Nanobody substitutions at the surface of a PepSY domain-containing protein

The starting design was a 113-residue nanobody that sat against a PepSY domain-containing protein from Pseudomonadota, using all three CDRs and part of its framework. All structures and binding outcomes here are predictions, with no experimental measurement behind them.

Target sequence: MNKKLVPSLFIFVTLALLSACNEDDKEHKIPVSEVPSNIINIVQNALPGIALKEAEIEMEDNVTVYELEGKLINGNEYEIEITESGTIIKIELDD

Starting nanobody: DVQLQASGGGSVQAGGSLRLSCVASQNVSSFNTLGWYRQVPGSQRERVALIVVSITIYAGSVEGRFTISRDNAKNSIYLQMNNLKPEDSAVYYCRAVLATAYWGQGTQVTVSS

The two are predicted to dock like this:
């Protein structure tokens, strides 16, 4: 009978969330409607039929990256990273 | 080819104000991103302010003191800088992004204590 495993898992998850760095200038949530339309078009051409539902601006160094989250008809959810100039740098299945 | 012409820099005392201007050779409304960056010698350029569609975003060190804006009719973006501090001294560059980044030539801001 494993009485003590549950408290350890909660502590592990909590500590991972609190170690966030200094992010004053790094990440900003924005509405999808505030993402430039040509950025949206590039992503939708790459993932036809994706329903985008969340967006963030990531700002590191001199490069701005959009992080988009959306869902395809098959139910799969994706995270897409695309630069402000329109280069897709990551497409990742979100479990 | 896009050209950006920055102006409005100068010397002021701490607590003073300056307004930077950047005139583009093409419509500023067509760019994905418009912004102001600054650089001190020996350091990387740092982002100061950004306009994305209608959202404005500021570096934490300037928030509440600086305001970025644009005037599409004049093909210009602006940076209003209030309550200037010596640590704001830098060359300020405007930036506009479409398929590539375009930079202004820079304008020097010097804040003396």
């Amino acid at each position: 009978m494993n009485k003590k495993l549950v408290p350890s898992l909660f502590i592990f998850v909590t500590l991972a969330l609190l170690s966030a760095c200094n992010e004053d200038d790094k990440e900003h949530k924005i509405p999808v409607s505030e993402v430039p339309s040509n950025i949206i078009n590039i992503v939708q051409n790459a993932l036809p039929g994706i329903a985008l539902k969340e967006a963030e601006i990531e700002m590191e160094d001199n490069v701005t990256v959009y992080e988009l989250e959306g869902k395809l008809i098959n139910g799969n959810e994706y995270e897409i990273e695309i630069t402000e100039s329109g280069t897709i740098i990551k497409i990742e299945l979100d479990d | 080819d896009v050209q950006l012409q920055a102006s409005g820099g100068g010397s002021v005392q701490a607590g003073g104000s300056l307004r930077l201007s950047c005139v583009a050779s093409q419509n500023v409304s067509s760019f994905n991103t418009l912004g102001w960056y600054r650089q001190v010698p020996g350091s990387q350029r740092e982002r100061v302010a950004l306009i994305v569609v209608s959202i404005t975003i500021y570096a934490g060190s300037v928030e509440g003191r600086f305001t970025i804006s644009r005037d599409n009719a004049k093909n210009s973006i602006y940076l209003q800088m209030n309550n200037l501090k010596p640590e704001d001294s830098a060359v300020y560059y405007c930036r506009a992004v479409l398929a590539t980044a375009y930079w202004g030539q820079g304008t020097q801001v010097t804040v003396s204590s």

Numbering runs sequentially along each chain and follows no antibody scheme. In the binder's CDR2, L50, V52, V53, I55 and I57 covered a largely nonpolar target patch that included H28, I30, P36, I57, M59 and Y66, while binder S54 hydrogen-bonded to target E34. The binder's CDR1 and CDR3 converged on target E84, a loop residue, through N32, T33, R95 and V97. Framework residues Y37 and R47 met the target loop spanning M59 to N62.

1. The first round changed N to R at position 32 in CDR1. The asparagine had rested on target P36 and hydrogen-bonded to target N38 and the backbone of E84. For predicted binding, the substitution was harmful, and the starting design remained the incumbent, the best so far. The variant could not be placed reliably, but arginine was probably too long to reproduce those close-range bonds.

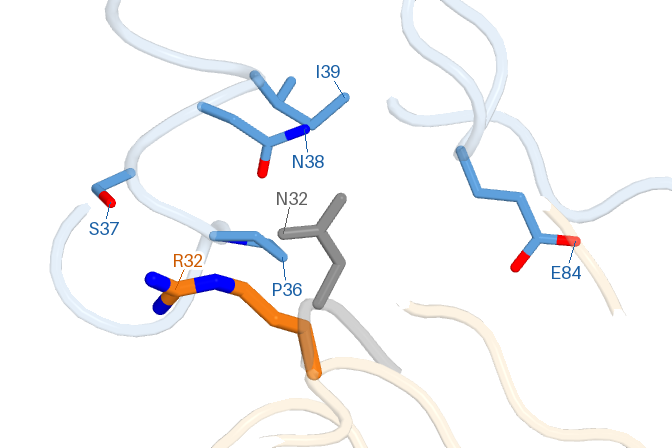
N to R at position 32, with the old side chain gray, the new one orange and target residues including P36, N38 and E84 blue. Here and below, any dashes link polar atoms that lie close in one sampled model; the text follows the consensus of the predictions, so the two can differ.

2. This round combined T to E at position 33, Y to M at position 58 and V to M at position 97. Binder T33 had hydrogen-bonded to target E84, V97 had leaned on target E84 and S85, and Y58 had made no lasting contact. Modelled binding was worse than that of the incumbent, which was kept. No dependable pose emerged, so the loss could not be traced to any one substitution.

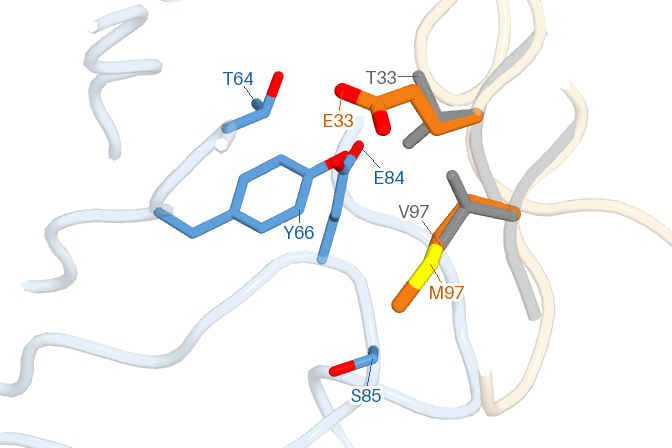
T to E at position 33 and V to M at position 97, overlaid on the earlier pose beside target T64, Y66, E84 and S85.

3. Next came I to V at position 55, R to T at position 95 and L to M at position 98. Binder I55 had lain against target I30 and E34, while L98 only grazed target N38, E84 and S85. Binder R95 had formed a salt bridge with target E84 and a hydrogen bond to the backbone of target N62. Computationally, the variant bound less favorably than the incumbent and was dropped. Its placement was uncertain. Threonine cannot supply the salt bridge, which was a plausible cost, though it was not tested alone.

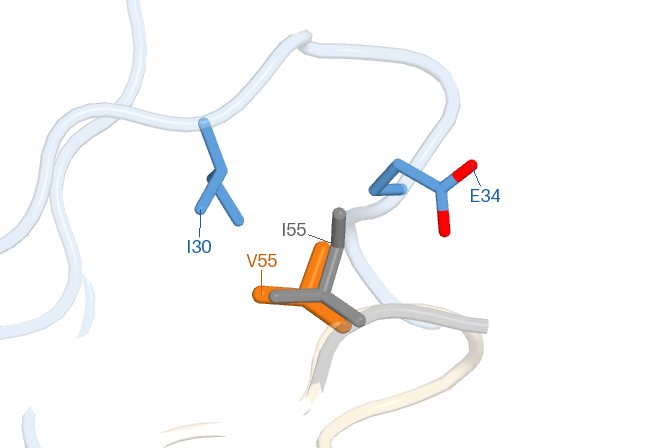
I to V at position 55, overlaid on the earlier pose beside target I30 and E34.

4. The substitution was S to M at position 54, where the serine had hydrogen-bonded to target E34 through both side chain and backbone. It was predicted to harm binding, and serine stayed. The model settled on no clear pose, but methionine has no hydroxyl to offer a carboxylate, and its bulk may also have disturbed the backbone bond.

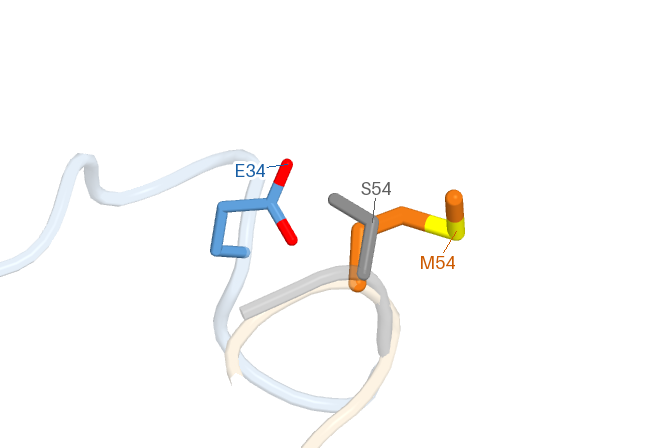
S to M at position 54, with target E34.

5. This round made T to E at position 33, I to H at position 55 and Y to M at position 58. The threonine had bonded to target E84, the isoleucine had touched target I30 and E34, and the tyrosine had no regular partner. Predicted binding was far better than that of the incumbent, and all three were carried forward. Binder E33 now hydrogen-bonded to target T64 and Y66 and packed against T64, H55 kept the contact with target I30, and M58 made no persistent contact. Binder N32 lost its bond to the target E84 backbone, and V97 left target S85. A carboxylate suits hydroxyl donors, which may have outweighed the like charge of nearby target E84. Yet round 2 had also carried E33 and M58, so any benefit from them apparently depended on having H55, keeping V97, or both.

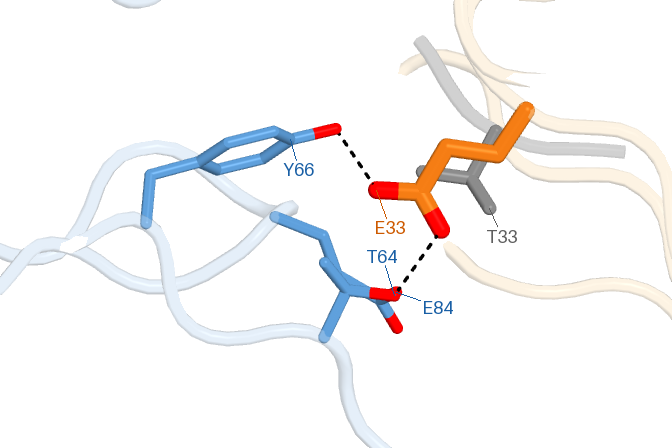
T to E at position 33, with target T64, Y66 and E84.

6. In CDR3, L to G at position 98 removed a side chain that only brushed target E84. The variant was computed to bind far less favorably than the incumbent and was set aside. It had no trustworthy pose, and so slight a contact did not explain the loss. Glycine may have loosened the loop that presented binder R95 and V97.

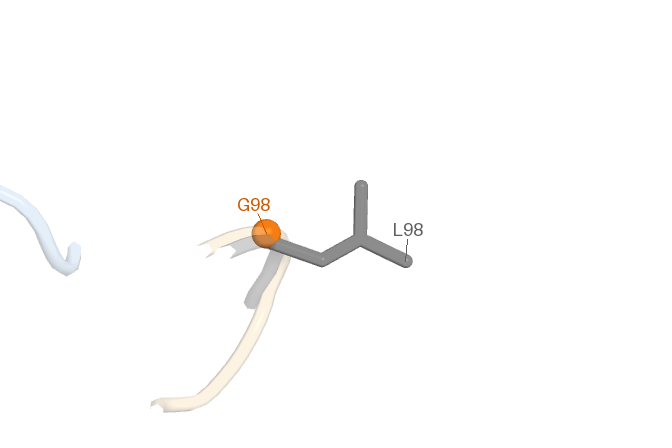
L to G at position 98, overlaid on the earlier pose, with no target residue near enough to draw.

7. This round paired L to M at position 50 with R to K at position 95. In the incumbent, the leucine lay against target I57, and the arginine engaged target E84 and the N62 backbone. For predicted binding, the pair was essentially inconsequential, and the incumbent stayed. Methionine kept the packing, and lysine kept both salt bridge and hydrogen bond, suggesting that similar chemistry sufficed at these sites.

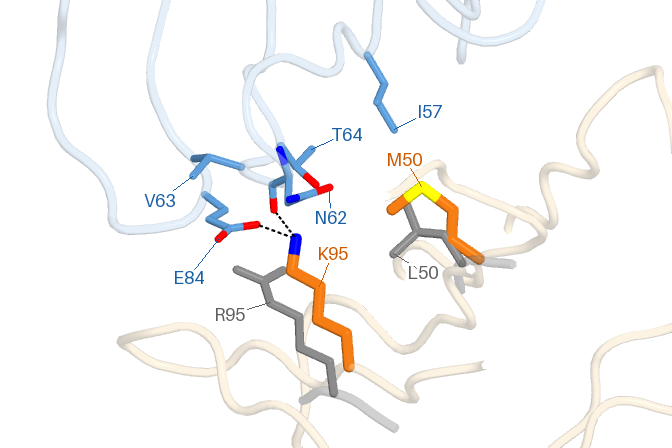
L to M at position 50 and R to K at position 95, with target residues including I57, N62 and E84.

8. The substitutions were E to Q at position 33 and H to F at position 55. The glutamate had bonded to target T64 and Y66, and the histidine had touched target I30. Computed binding was far worse than that of the incumbent, so neither was kept. The contacts did not explain this: binder Q33 retained those bonds and added one to target E84, while F55 reached target I30, P31 and E34. The charge at position 33 or the polar ring at 55 may have mattered more than extra contact.

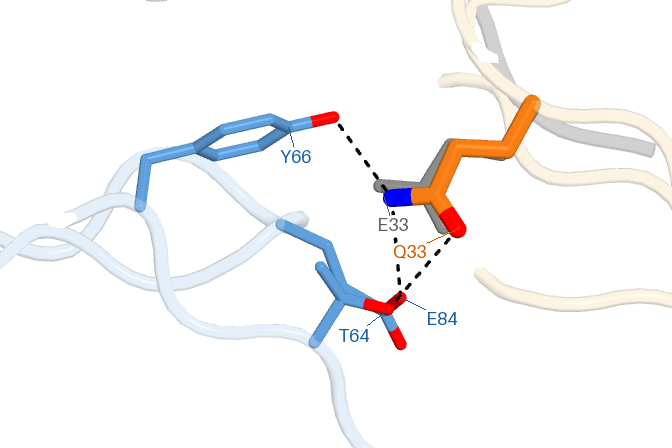
E to Q at position 33, with target T64, Y66 and E84.

9. This round brought N to W at position 32, E to N at position 33 and I to N at position 57. Binder N32 had met target P36 and N38, E33 had held target T64 and Y66, and binder I57 had nestled against target H28, I57 and M59. In the model, the variant bound much less favorably than the incumbent and was discarded. No reliable pose was found. Crowding at 32, shorter reach at 33 and lost nonpolar packing at 57 could each have contributed.

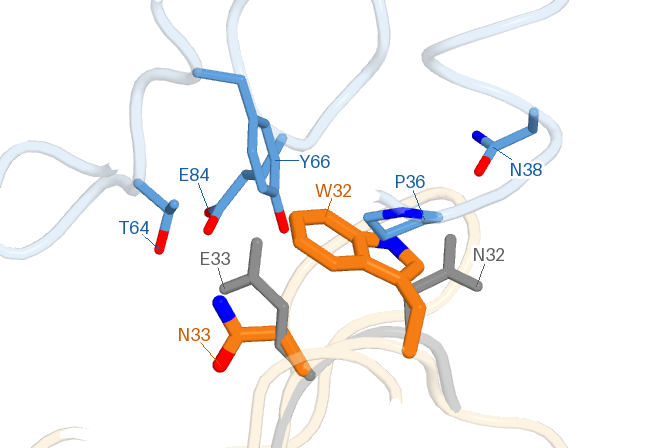
N to W at position 32 and E to N at position 33, overlaid on the earlier pose beside target P36, N38, T64, Y66 and E84.

10. The change was L to V at position 50, where leucine had packed against target I57. It was harmful to modelled binding, and leucine was retained. Valine made only glancing contact with target M59. Since methionine had preserved the packing in round 7, the position seemed to need a nonpolar side chain with more reach than valine.

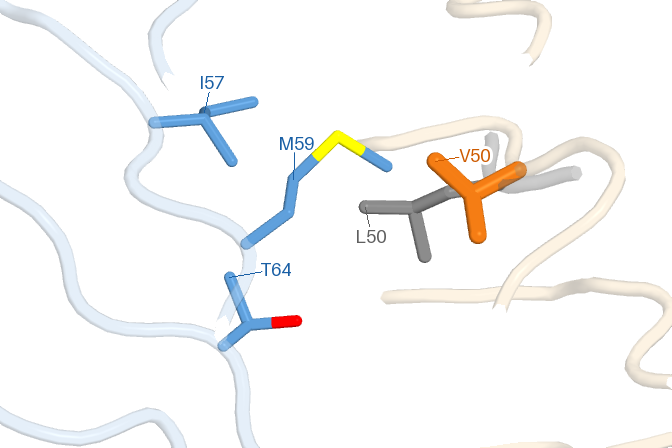
L to V at position 50, with target I57, M59 and T64.

11. This round combined V to N at position 52, V to Y at position 53 and V to Y at position 97. Binder V52 had sat among target P36, I57 and Y66, V53 against target E34 and P36, and V97 against target E84. Expected binding was far worse than that of the incumbent, which stood. The variant had no well-defined placement. An amide on a nonpolar patch and large rings in place of compact valines were both possible causes.

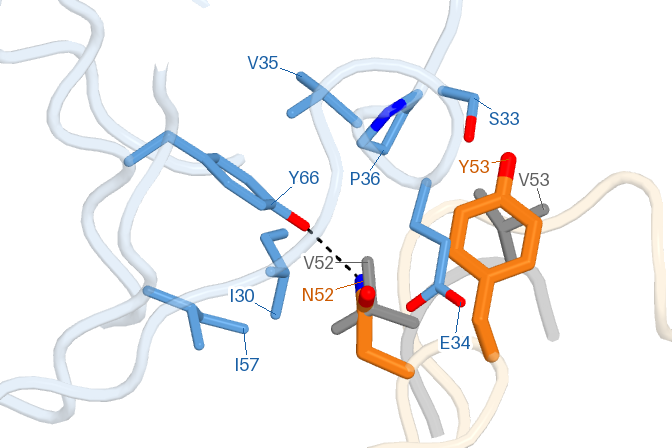
V to N at position 52 and V to Y at position 53, with target residues including E34, P36, I57 and Y66.

12. The substitution I to T at position 57 altered the binder residue lying across target H28, I57 and M59. Computationally, this binder bound far less favorably than the incumbent and was not kept. Although its pose was unresolved, the change stood alone, and it suggested that a smaller, more polar side chain covered this patch poorly.

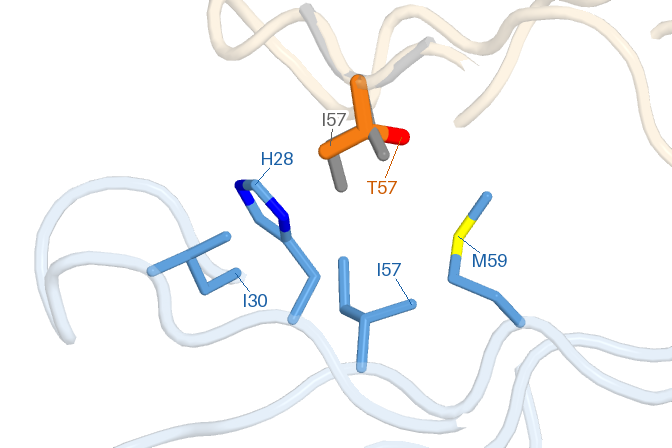
I to T at position 57, overlaid on the earlier pose beside target H28, I30, I57 and M59.

13. Next were E to Y at position 33, S to Y at position 54 and H to R at position 55. The glutamate had bonded to target T64 and Y66 and the serine to target E34, while the histidine rested on target I30. Together they were very harmful to predicted binding, and the incumbent remained. No convincing pose resulted. All three added bulk and may have disrupted closely fitted contacts, but their effects could not be separated.

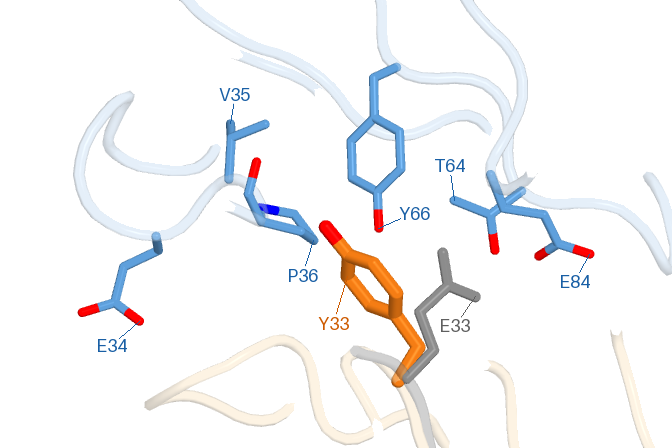
E to Y at position 33, overlaid on the earlier pose beside target residues including T64, Y66 and E84.

14. This round made V to R at position 52 and I to Q at position 57. The valine had contacted target P36, I57 and Y66, and the isoleucine target H28, I57 and M59. Modelled binding was much worse than that of the incumbent, and both were dropped. The complex was too uncertain to read, but burying charged and polar groups against this surface was probably costly.

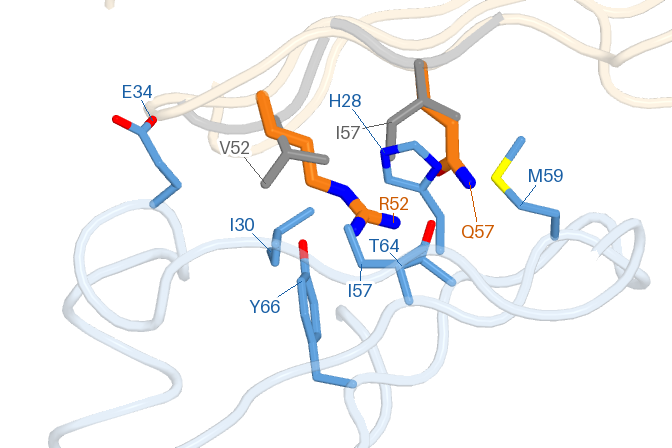
V to R at position 52 and I to Q at position 57, overlaid on the earlier pose beside target residues including H28, I57, M59 and Y66.

15. This round made V to I at position 52 and I to L at position 57, where the old residues together covered target H28, P36, I57, M59 and Y66. The variant was computed to bind far more favorably than the incumbent and replaced it. Both new side chains kept the same partners. Elsewhere, binder E33 gained packing against target E84, and the backbones of binder R45 and R47 hydrogen-bonded to target N62, which lost its bond from binder R95 and its packing with W103. A snugger nonpolar fit may have shifted the binder slightly, though neither substitution could be credited alone.

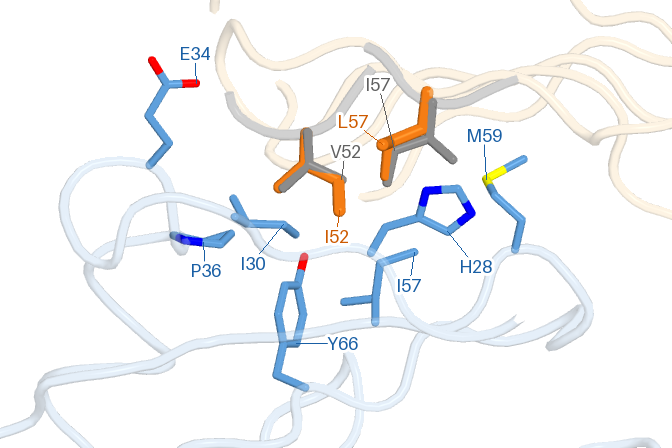
V to I at position 52 and I to L at position 57, with the old binder overlaid on the new pose beside target residues including H28, P36, I57, M59 and Y66.

16. The substitution was V to T at position 53, where valine had lain against target E34 and P36. For predicted binding it was beneficial, and the variant became the incumbent. Threonine gave up the packing with target P36, stayed against E34 and hydrogen-bonded to its backbone. The likely gain was a hydroxyl that met a polar partner with little change in side-chain shape.

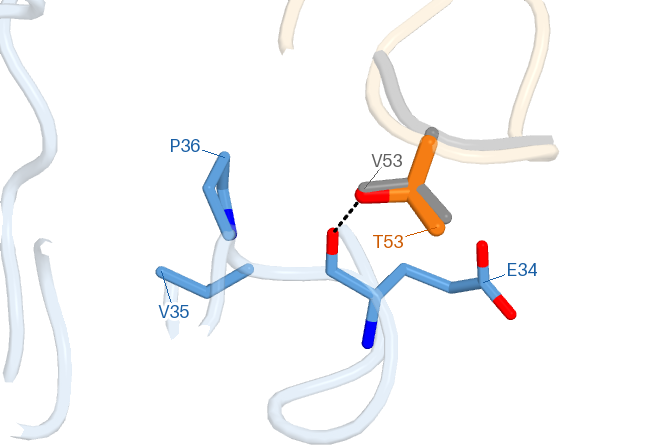
V to T at position 53, with target E34, V35 and P36.

The best design overall came from round 16. It carried E33, H55 and M58 from round 5, I52 and L57 from round 15, and T53. Its interface was modelled with confidence, and its predicted binding was far better than that of the start.

Final nanobody: DVQLQASGGGSVQAGGSLRLSCVASQNVSSFNELGWYRQVPGSQRERVALIITSHTLMAGSVEGRFTISRDNAKNSIYLQMNNLKPEDSAVYYCRAVLATAYWGQGTQVTVSS

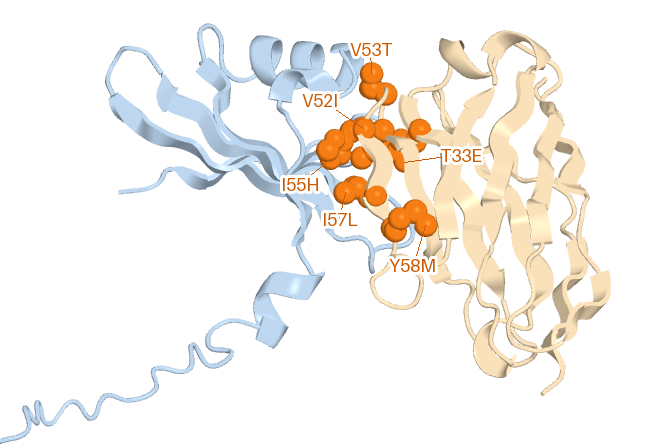
The whole final complex, with the target pale blue, the binder pale orange and side chains that differ from the start as orange spheres.

Against this target, the predictions favored an aliphatic CDR2 core over target H28, I30, P36, I57, M59 and Y66: isoleucine at binder position 52, leucine at 57, and leucine or perhaps methionine at 50. Beside it they favored small hydroxyl residues at 53 and 54, directed at target E34. They preferred glutamate at 33, reaching target T64 and Y66, in company with histidine at 55. They also favored keeping binder N32 against target N38, a positive charge at 95 and valine at 97 beside target E84, and leucine at 98 despite its slight contact. They disfavored polar or shortened side chains in the core, glycine at 98, and variants with bulky replacements at 32, 33, 53, 54 or 97, although several of those were tried only in combination.